# A minibinder against a DinB-like domain-containing protein

The surface that the binder covered on this DinB-like domain-containing protein was largely helical. A patch of leucine, tyrosine and glycine lay at its centre, bordered by histidines, a lysine, a pair of arginines and the amino-terminal loop.

Target sequence: MGEPYSSEALAEKYLTAVDQFCEAALSVPPDRLDFRTGPDAWSSREIAFHAAEVDQNLGVRLRRLLTEDHPVLAGVNLRGWVDALRPAQLDVALAIDSLRASSAINVALIETLEPADLRRMGRHSEGHDVSVQGLCLYMALHLESHVRQLARVRTAWQRQDLHGTA

Starting minibinder, 63 residues: MKFDSAEELLRAAVPLAKEWARSRGGDPVDLVAEDVYYVADQRFGVDGSQRERYLAIIDELLR

All structures and effects on binding were computed rather than measured, reflecting a prediction model's judgement of the interface. Each variant was made from the best design so far, called the parent, and compared with it. Residues belong to the binder unless assigned to the target.

## D35->Y, Y38->W, G48->Q and R51->K

In helix 2, D35 formed a salt bridge with target R148, while Y38 lay against target G134, L137, Y138 and L141 and hydrogen-bonded to the glycine's backbone. G48 and R51 only grazed the target's amino-terminal loop.

Changing all four gave a variant flagged as probably far looser than the parent. It could not be placed reliably on the target. A lost salt bridge and crowding by larger rings were plausible causes, though neither was isolated.

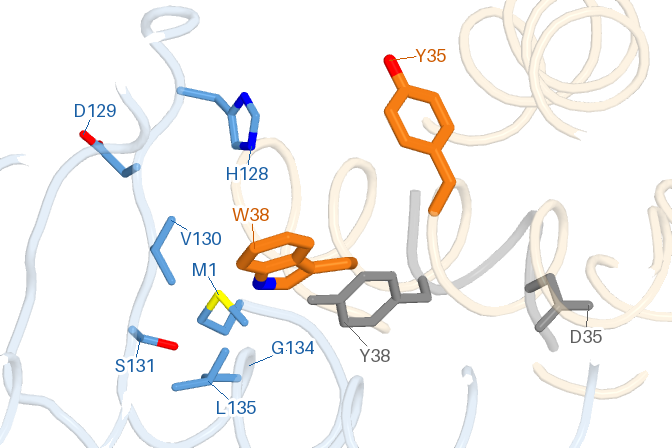
Y38->W and D35->Y on the parent's pose near target M1, H128 and G134, with old side chains gray, new ones orange and target residues blue. Dashes in these pictures mark polar contacts in a single prediction; the text follows the consensus of the predictions, so the two can differ.

## Y38->H

Y38 alone was changed, putting histidine where tyrosine had covered the central patch. This was predicted to reduce affinity sharply, and no dependable binding position emerged. A smaller, more polar ring was presumably a poor partner for target L137 and L141.

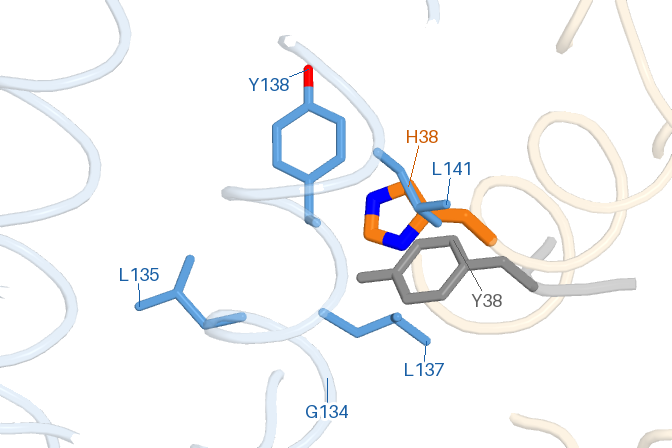
Y38->H beside target G134, L137, Y138 and L141.

## R51->A

R51, in helix 3, made only glancing contact with target Y5. With R51->A applied, predicted binding was greatly reduced, and the binder's placement became uncertain. So slight a contact did not explain the loss; the arginine may have mattered to the binder's own fold or charge balance.

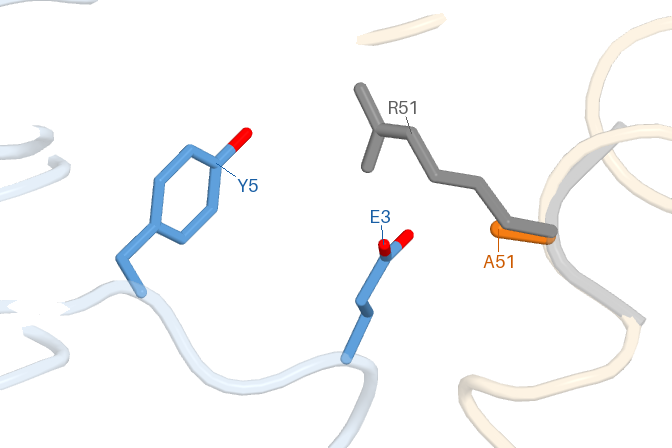
R51->A on the parent's pose, with target E3 and Y5.

## R24->N, G26->N, D27->E and Y38->F

R24, in helix 1, leaned on and hydrogen-bonded to target Y138 and made a backbone hydrogen bond to target H50. In the following loop, G26 skimmed target H146 and Q149, and D27 formed a salt bridge with target R152. Y38 occupied the central patch.

Together, the four changes were expected to strengthen the complex, and this variant became the parent. N24 stayed against target Y138 and made a backbone hydrogen bond to target H142. N26 hydrogen-bonded to target Y138 and H146 and rested on target S145. E27 gave up the salt bridge, F38 kept the tyrosine's packing without its hydrogen bond, and R43 gained contact with target H128. The asparagine bonds may have outweighed those lost, but no single change could be credited.

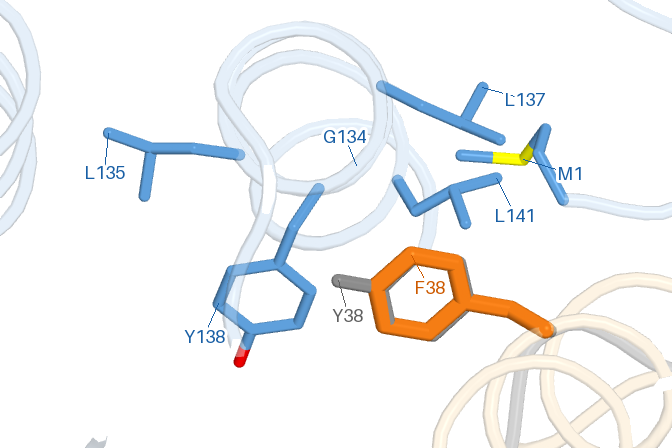
Y38->F beside target G134, L137, Y138 and L141.

## D30->R, V32->I, Y37->L and R43->L

Loop residue D30 formed a salt bridge with target R152 and a backbone hydrogen bond to target R148, against which V32 also rested. Y37 brushed target G2 and E3, and R43 lay on target H128.

The variant was predicted to bind far more loosely than the parent and had no reliable placement. D30->R put a positive charge beside two target arginines, making repulsion a likely contributor.

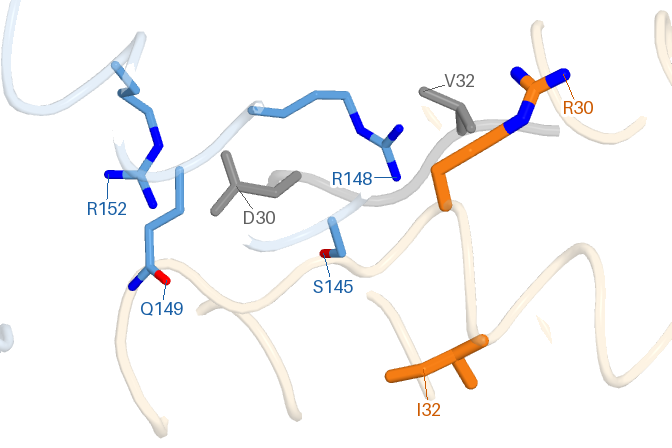
D30->R and V32->I on the parent's pose, with target R148, Q149 and R152.

## E34->Q

E34, in helix 2, formed a salt bridge with target K13 and touched target L141, but also sat near the like charge of target E144. Replacing it with glutamine was predicted to reduce affinity greatly, leaving the complex poorly defined. Since the amide keeps glutamate's approximate shape, attraction to the lysine probably mattered more than repulsion from the neighbouring acid.

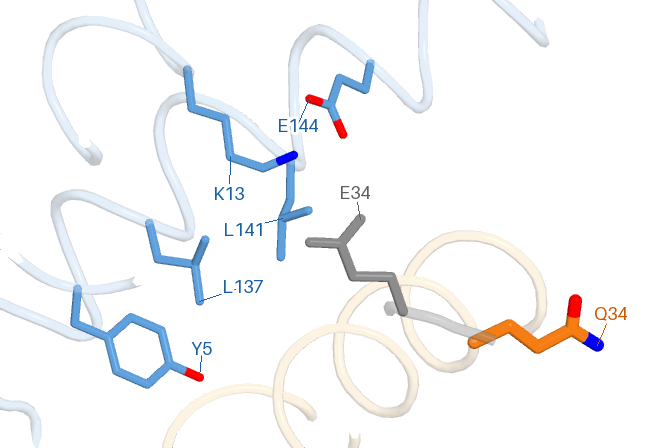
E34->Q beside target K13, L141 and E144.

## D35->E

This change lengthened D35, the salt-bridge partner of target R148, by one methylene group. With it applied, modelled binding was much reduced, and no trustworthy arrangement was found. Charge alone seemed insufficient: the shorter aspartate may have positioned its carboxylate better, or better suited the binder's local structure.

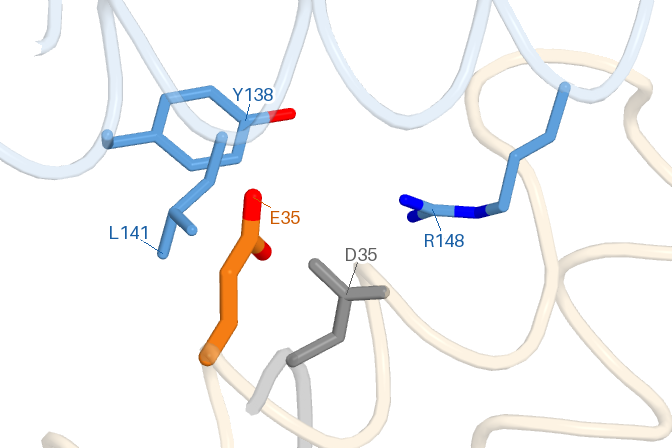
D35->E on the parent's pose, with target Y138, L141 and R148.

## S23->V, G25->N, F38->M and G48->R

S23 and G25 lightly touched target L78, the glycine also skimming target W42, H50 and H146. G48 grazed target G2 and E3, while F38 covered the central patch.

These changes were expected to weaken the complex severely. New contacts could not be assigned with confidence. Methionine lacks a flat ring, and the loop glycines may have allowed backbone turns that other residues resist; either loss could have contributed.

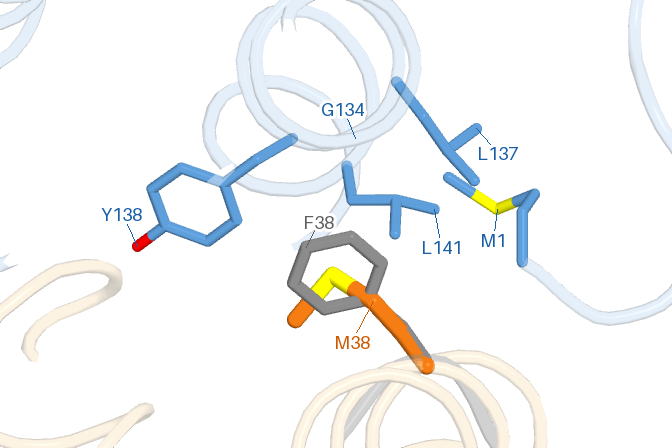
F38->M on the parent's pose, with target G134, L137, Y138 and L141.

## N26->A, Y37->F, Q42->E and R43->H

N26 hydrogen-bonded to target Y138 and H146. In helix 2, Y37 brushed the target's amino terminus, and Q42 and R43 rested on target H128.

The prediction flagged this variant as probably much looser than the parent. A26 lost both hydrogen bonds, F37 had no steady contact, and E42 and H43 only grazed target H128. New bonds from N24 to target H50 and Y138 apparently did not compensate for the missing amide and thinner packing.

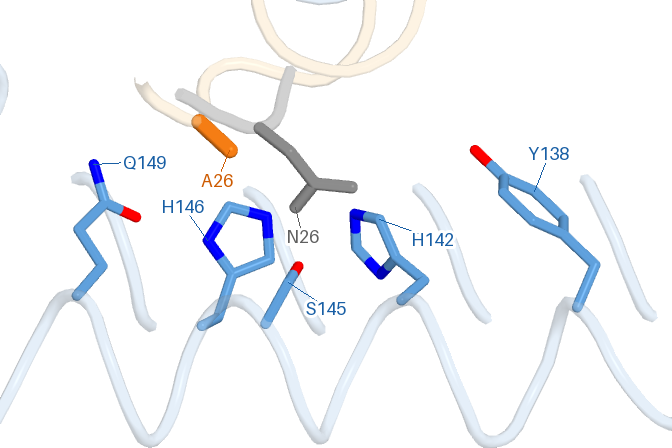
N26->A beside target Y138, S145, H146 and Q149.

## D30->W

D30 lay against target R148 and Q149 while pairing with target R152. Tryptophan here was predicted to reduce affinity steeply, and the binder had no well-defined position. The bulky, neutral ring could not form the salt bridge and probably fitted poorly among these polar side chains.

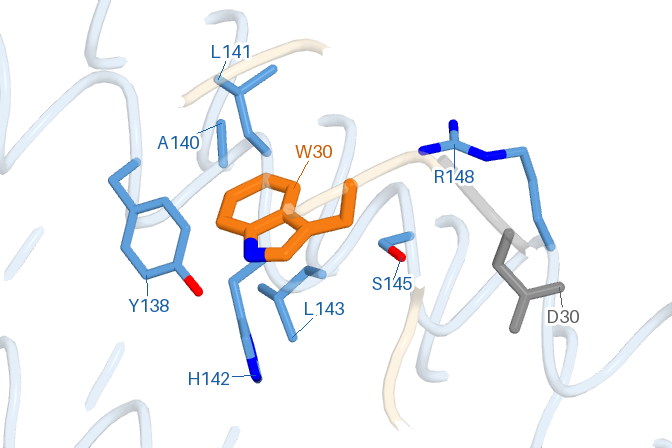
D30->W on the parent's pose, with target L141, S145 and R148.

## F38->I

The ring of F38 spanned target G134, L137, Y138 and L141. With isoleucine in its place, computed binding was greatly reduced.

The binder shifted, and I38 reached only target Y138 and L141. N26 lost its bond to target H146, and N24 traded its earlier contacts for hydrogen bonds to target H50 and H142. W20 gained a bond to target Y138. Hydrophobicity alone appeared inadequate, as the short, branched side chain covered less of the patch.

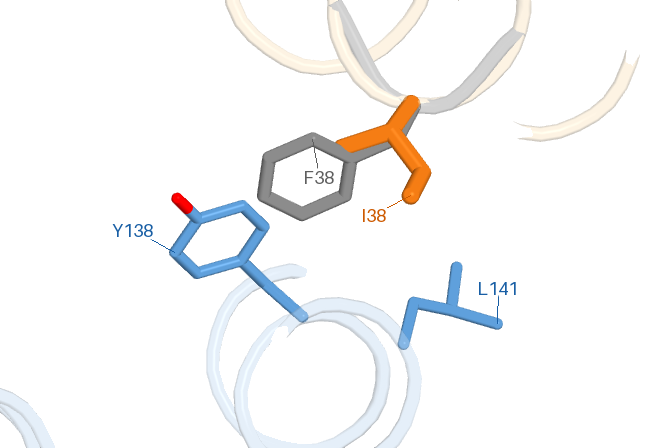
F38->I beside target Y138 and L141, with the parent laid onto the variant's pose.

## E27->W, E34->R, R43->H and V46->L

E27 made faint contact with target R79, Q149 and R152, as V46 did with target G2. E34 paired with target K13, and R43 lay on target H128.

The combination was expected to weaken the complex greatly and yielded no reliable placement. Reversing the charge that faced target K13 was a likely cause, consistent with E34->Q, although the other changes may have added to it.

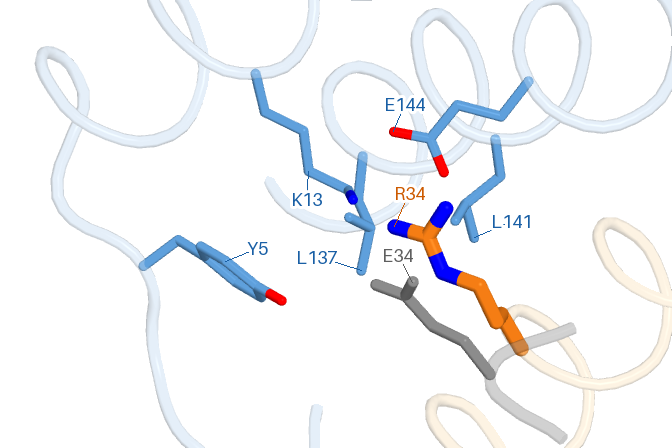
E34->R on the parent's pose, with target K13, L141 and E144.

## N24->R, N26->K, E34->D and R51->K

Between them, N24 and N26 engaged target Y138, H142, S145 and H146. E34 reached target K13, and R51 skimmed target E3 and Y5.

This variant was predicted to be far looser than the parent, and its position was uncertain. Long cations may have disturbed the asparagines' bonding site, while aspartate may have fallen short of the target lysine.

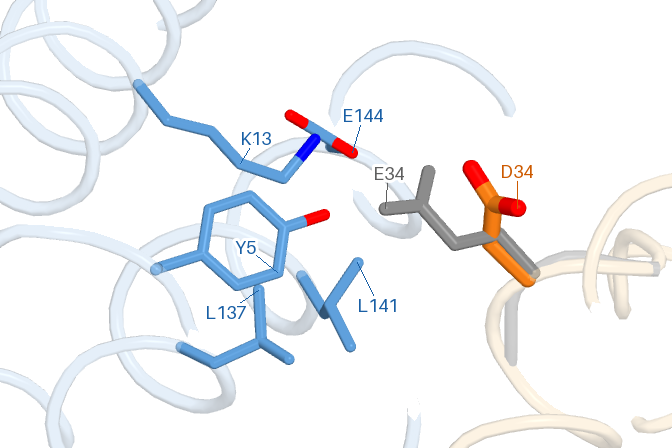
E34->D on the parent's pose, with target Y5, K13 and L141.

## E27->D, V32->T, D35->N and F38->E

E27 scarcely met the target, V32 and D35 both engaged target R148, and F38 lay on the central patch. Changing all four was predicted to reduce affinity drastically, with no credible binding arrangement. D35->N removed a salt-bridging charge and F38->E set a charge against leucines, either of which could have been costly.

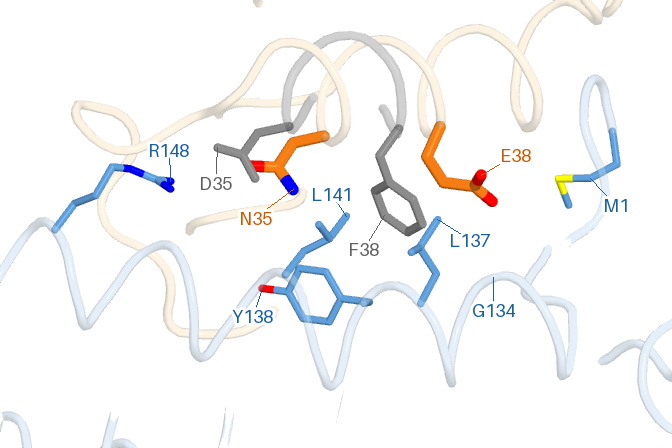
F38->E and D35->N beside target L137, Y138, L141 and R148.

## S23->E

S23, in helix 1, only brushed target L78. With S23->E applied, predicted binding was enhanced, and this variant became the parent.

E23 lay near target E126, a like charge, so the contacts did not explain the gain. Glutamate favors helices more than serine does and may have steadied the binder itself.

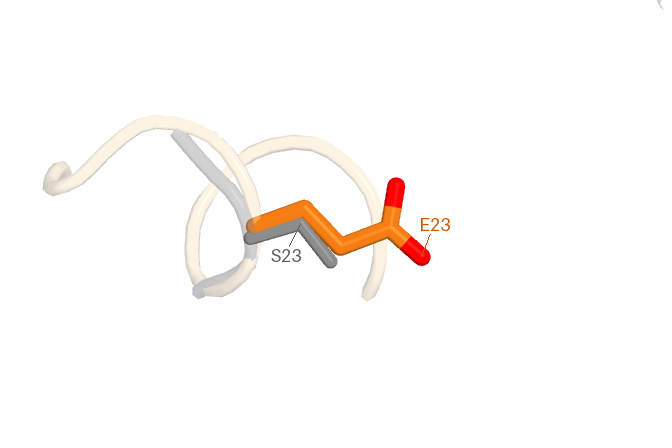
S23->E, with no target residue close enough to be drawn.

## D30->V, E34->D, Y37->Q and R43->Q

D30 and E34 formed salt bridges with target R152 and K13, respectively. Y37 grazed target G2 and E3, and R43 rested on target H128.

These changes were expected to leave the complex far weaker, and no placement was dependable. Removing one acid and shortening another plausibly compromised both salt bridges at once.

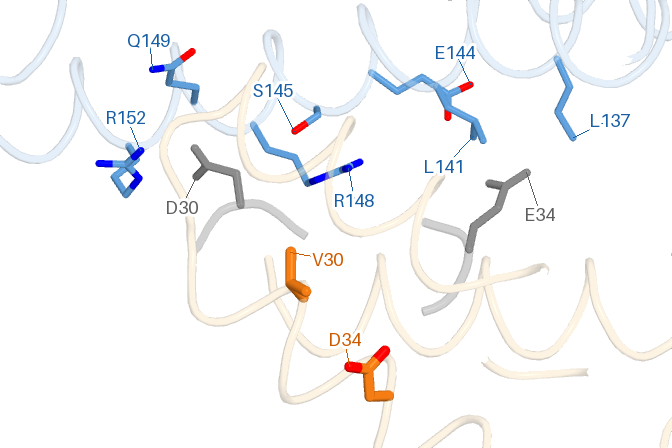
D30->V and E34->D on the parent's pose, with target L141, R148 and R152.

## W20->M, E23->D, E34->P and D35->E

In helix 1, W20 lay against target H128 and Y138, and E23 sat near target E126. E34 and D35 paired with target K13 and R148.

The variant was flagged in prediction as probably much looser than the parent. M20 retained only target Y138, D23 grazed target L78 and R79, and P34 lost the salt bridge. N24 rearranged its bonds, and N26 released target Y138. E35 still paired with target R148, so glutamate could make that bridge. The lost contacts, and perhaps proline's constraint on the backbone, offered likely explanations.

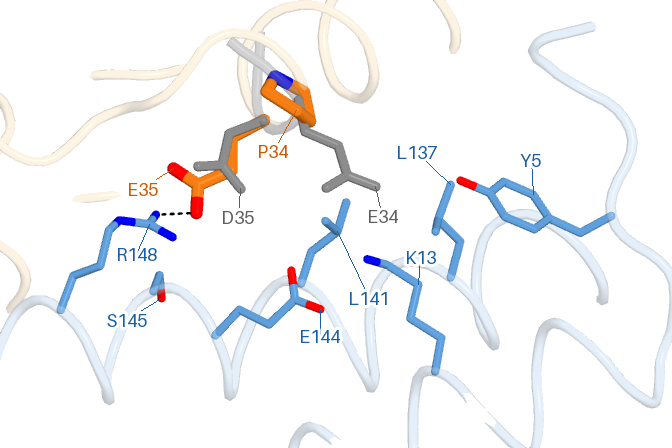
E34->P and D35->E beside target K13, L141 and R148.

## N24->H, E27->D, V32->T and F38->H

N24 contacted target Y138 and H142, and E27 skimmed target Q149 and R152. V32 leaned on target R148, and F38 covered the central patch.

Compared with the parent, this set was predicted to reduce affinity greatly, and its contacts could not be established. More polar side chains at 32 and 38 probably impaired packing, in keeping with Y38->H alone.

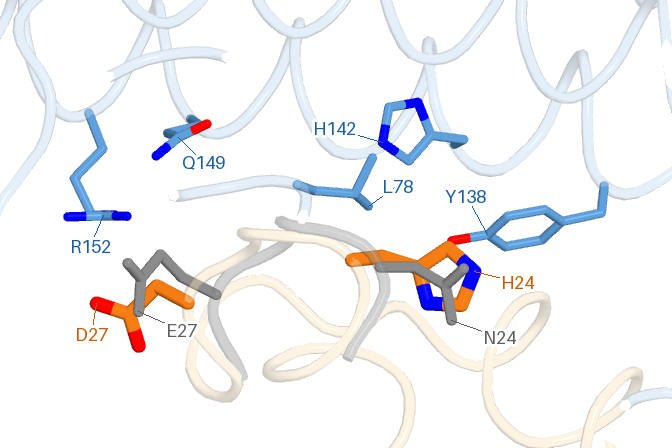
N24->H and E27->D on the parent's pose, with target Y138, H142, Q149 and R152.

## The resulting design and the target's preferences

The best design carried S23->E, R24->N, G26->N, D27->E and Y38->F. It was predicted to bind far better than the starting design, through a confidently modelled interface.

Final sequence: MKFDSAEELLRAAVPLAKEWARENGNEPVDLVAEDVYFVADQRFGVDGSQRERYLAIIDELLR

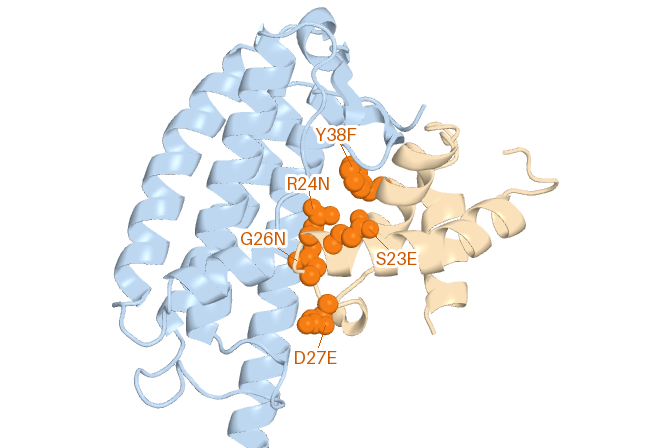
The whole final complex, with the target pale blue, the binder pale orange and side chains that differ from the start as orange spheres.

The predictions favored a six-membered aromatic ring at binder position 38, spanning target G134, L137, Y138 and L141. Phenylalanine served without tyrosine's hydroxyl, whereas histidine and isoleucine each fared much worse. Beside this patch, they favored three acids: D30 facing target R152, E34 facing target K13, and D35 facing target R148.

Asparagines at 24 and 26 suited the rim formed by target Y138, H142 and H146, although their contributions were never isolated. W20, Q42 and R43 covered target H128, and V29 and V32 lay against the target arginines. D41, V46, G48 and R51 engaged the target's amino-terminal loop, with R51 finally forming a salt bridge to target E3. Glutamate was preferred to serine at 23, for no reason evident in its contacts.

The changes to avoid, by these predictions, were shrinking the ring at 38 or making it more polar, removing or reversing the charges at 30 and 34, lengthening the acid at 35, and cutting R51 back to alanine.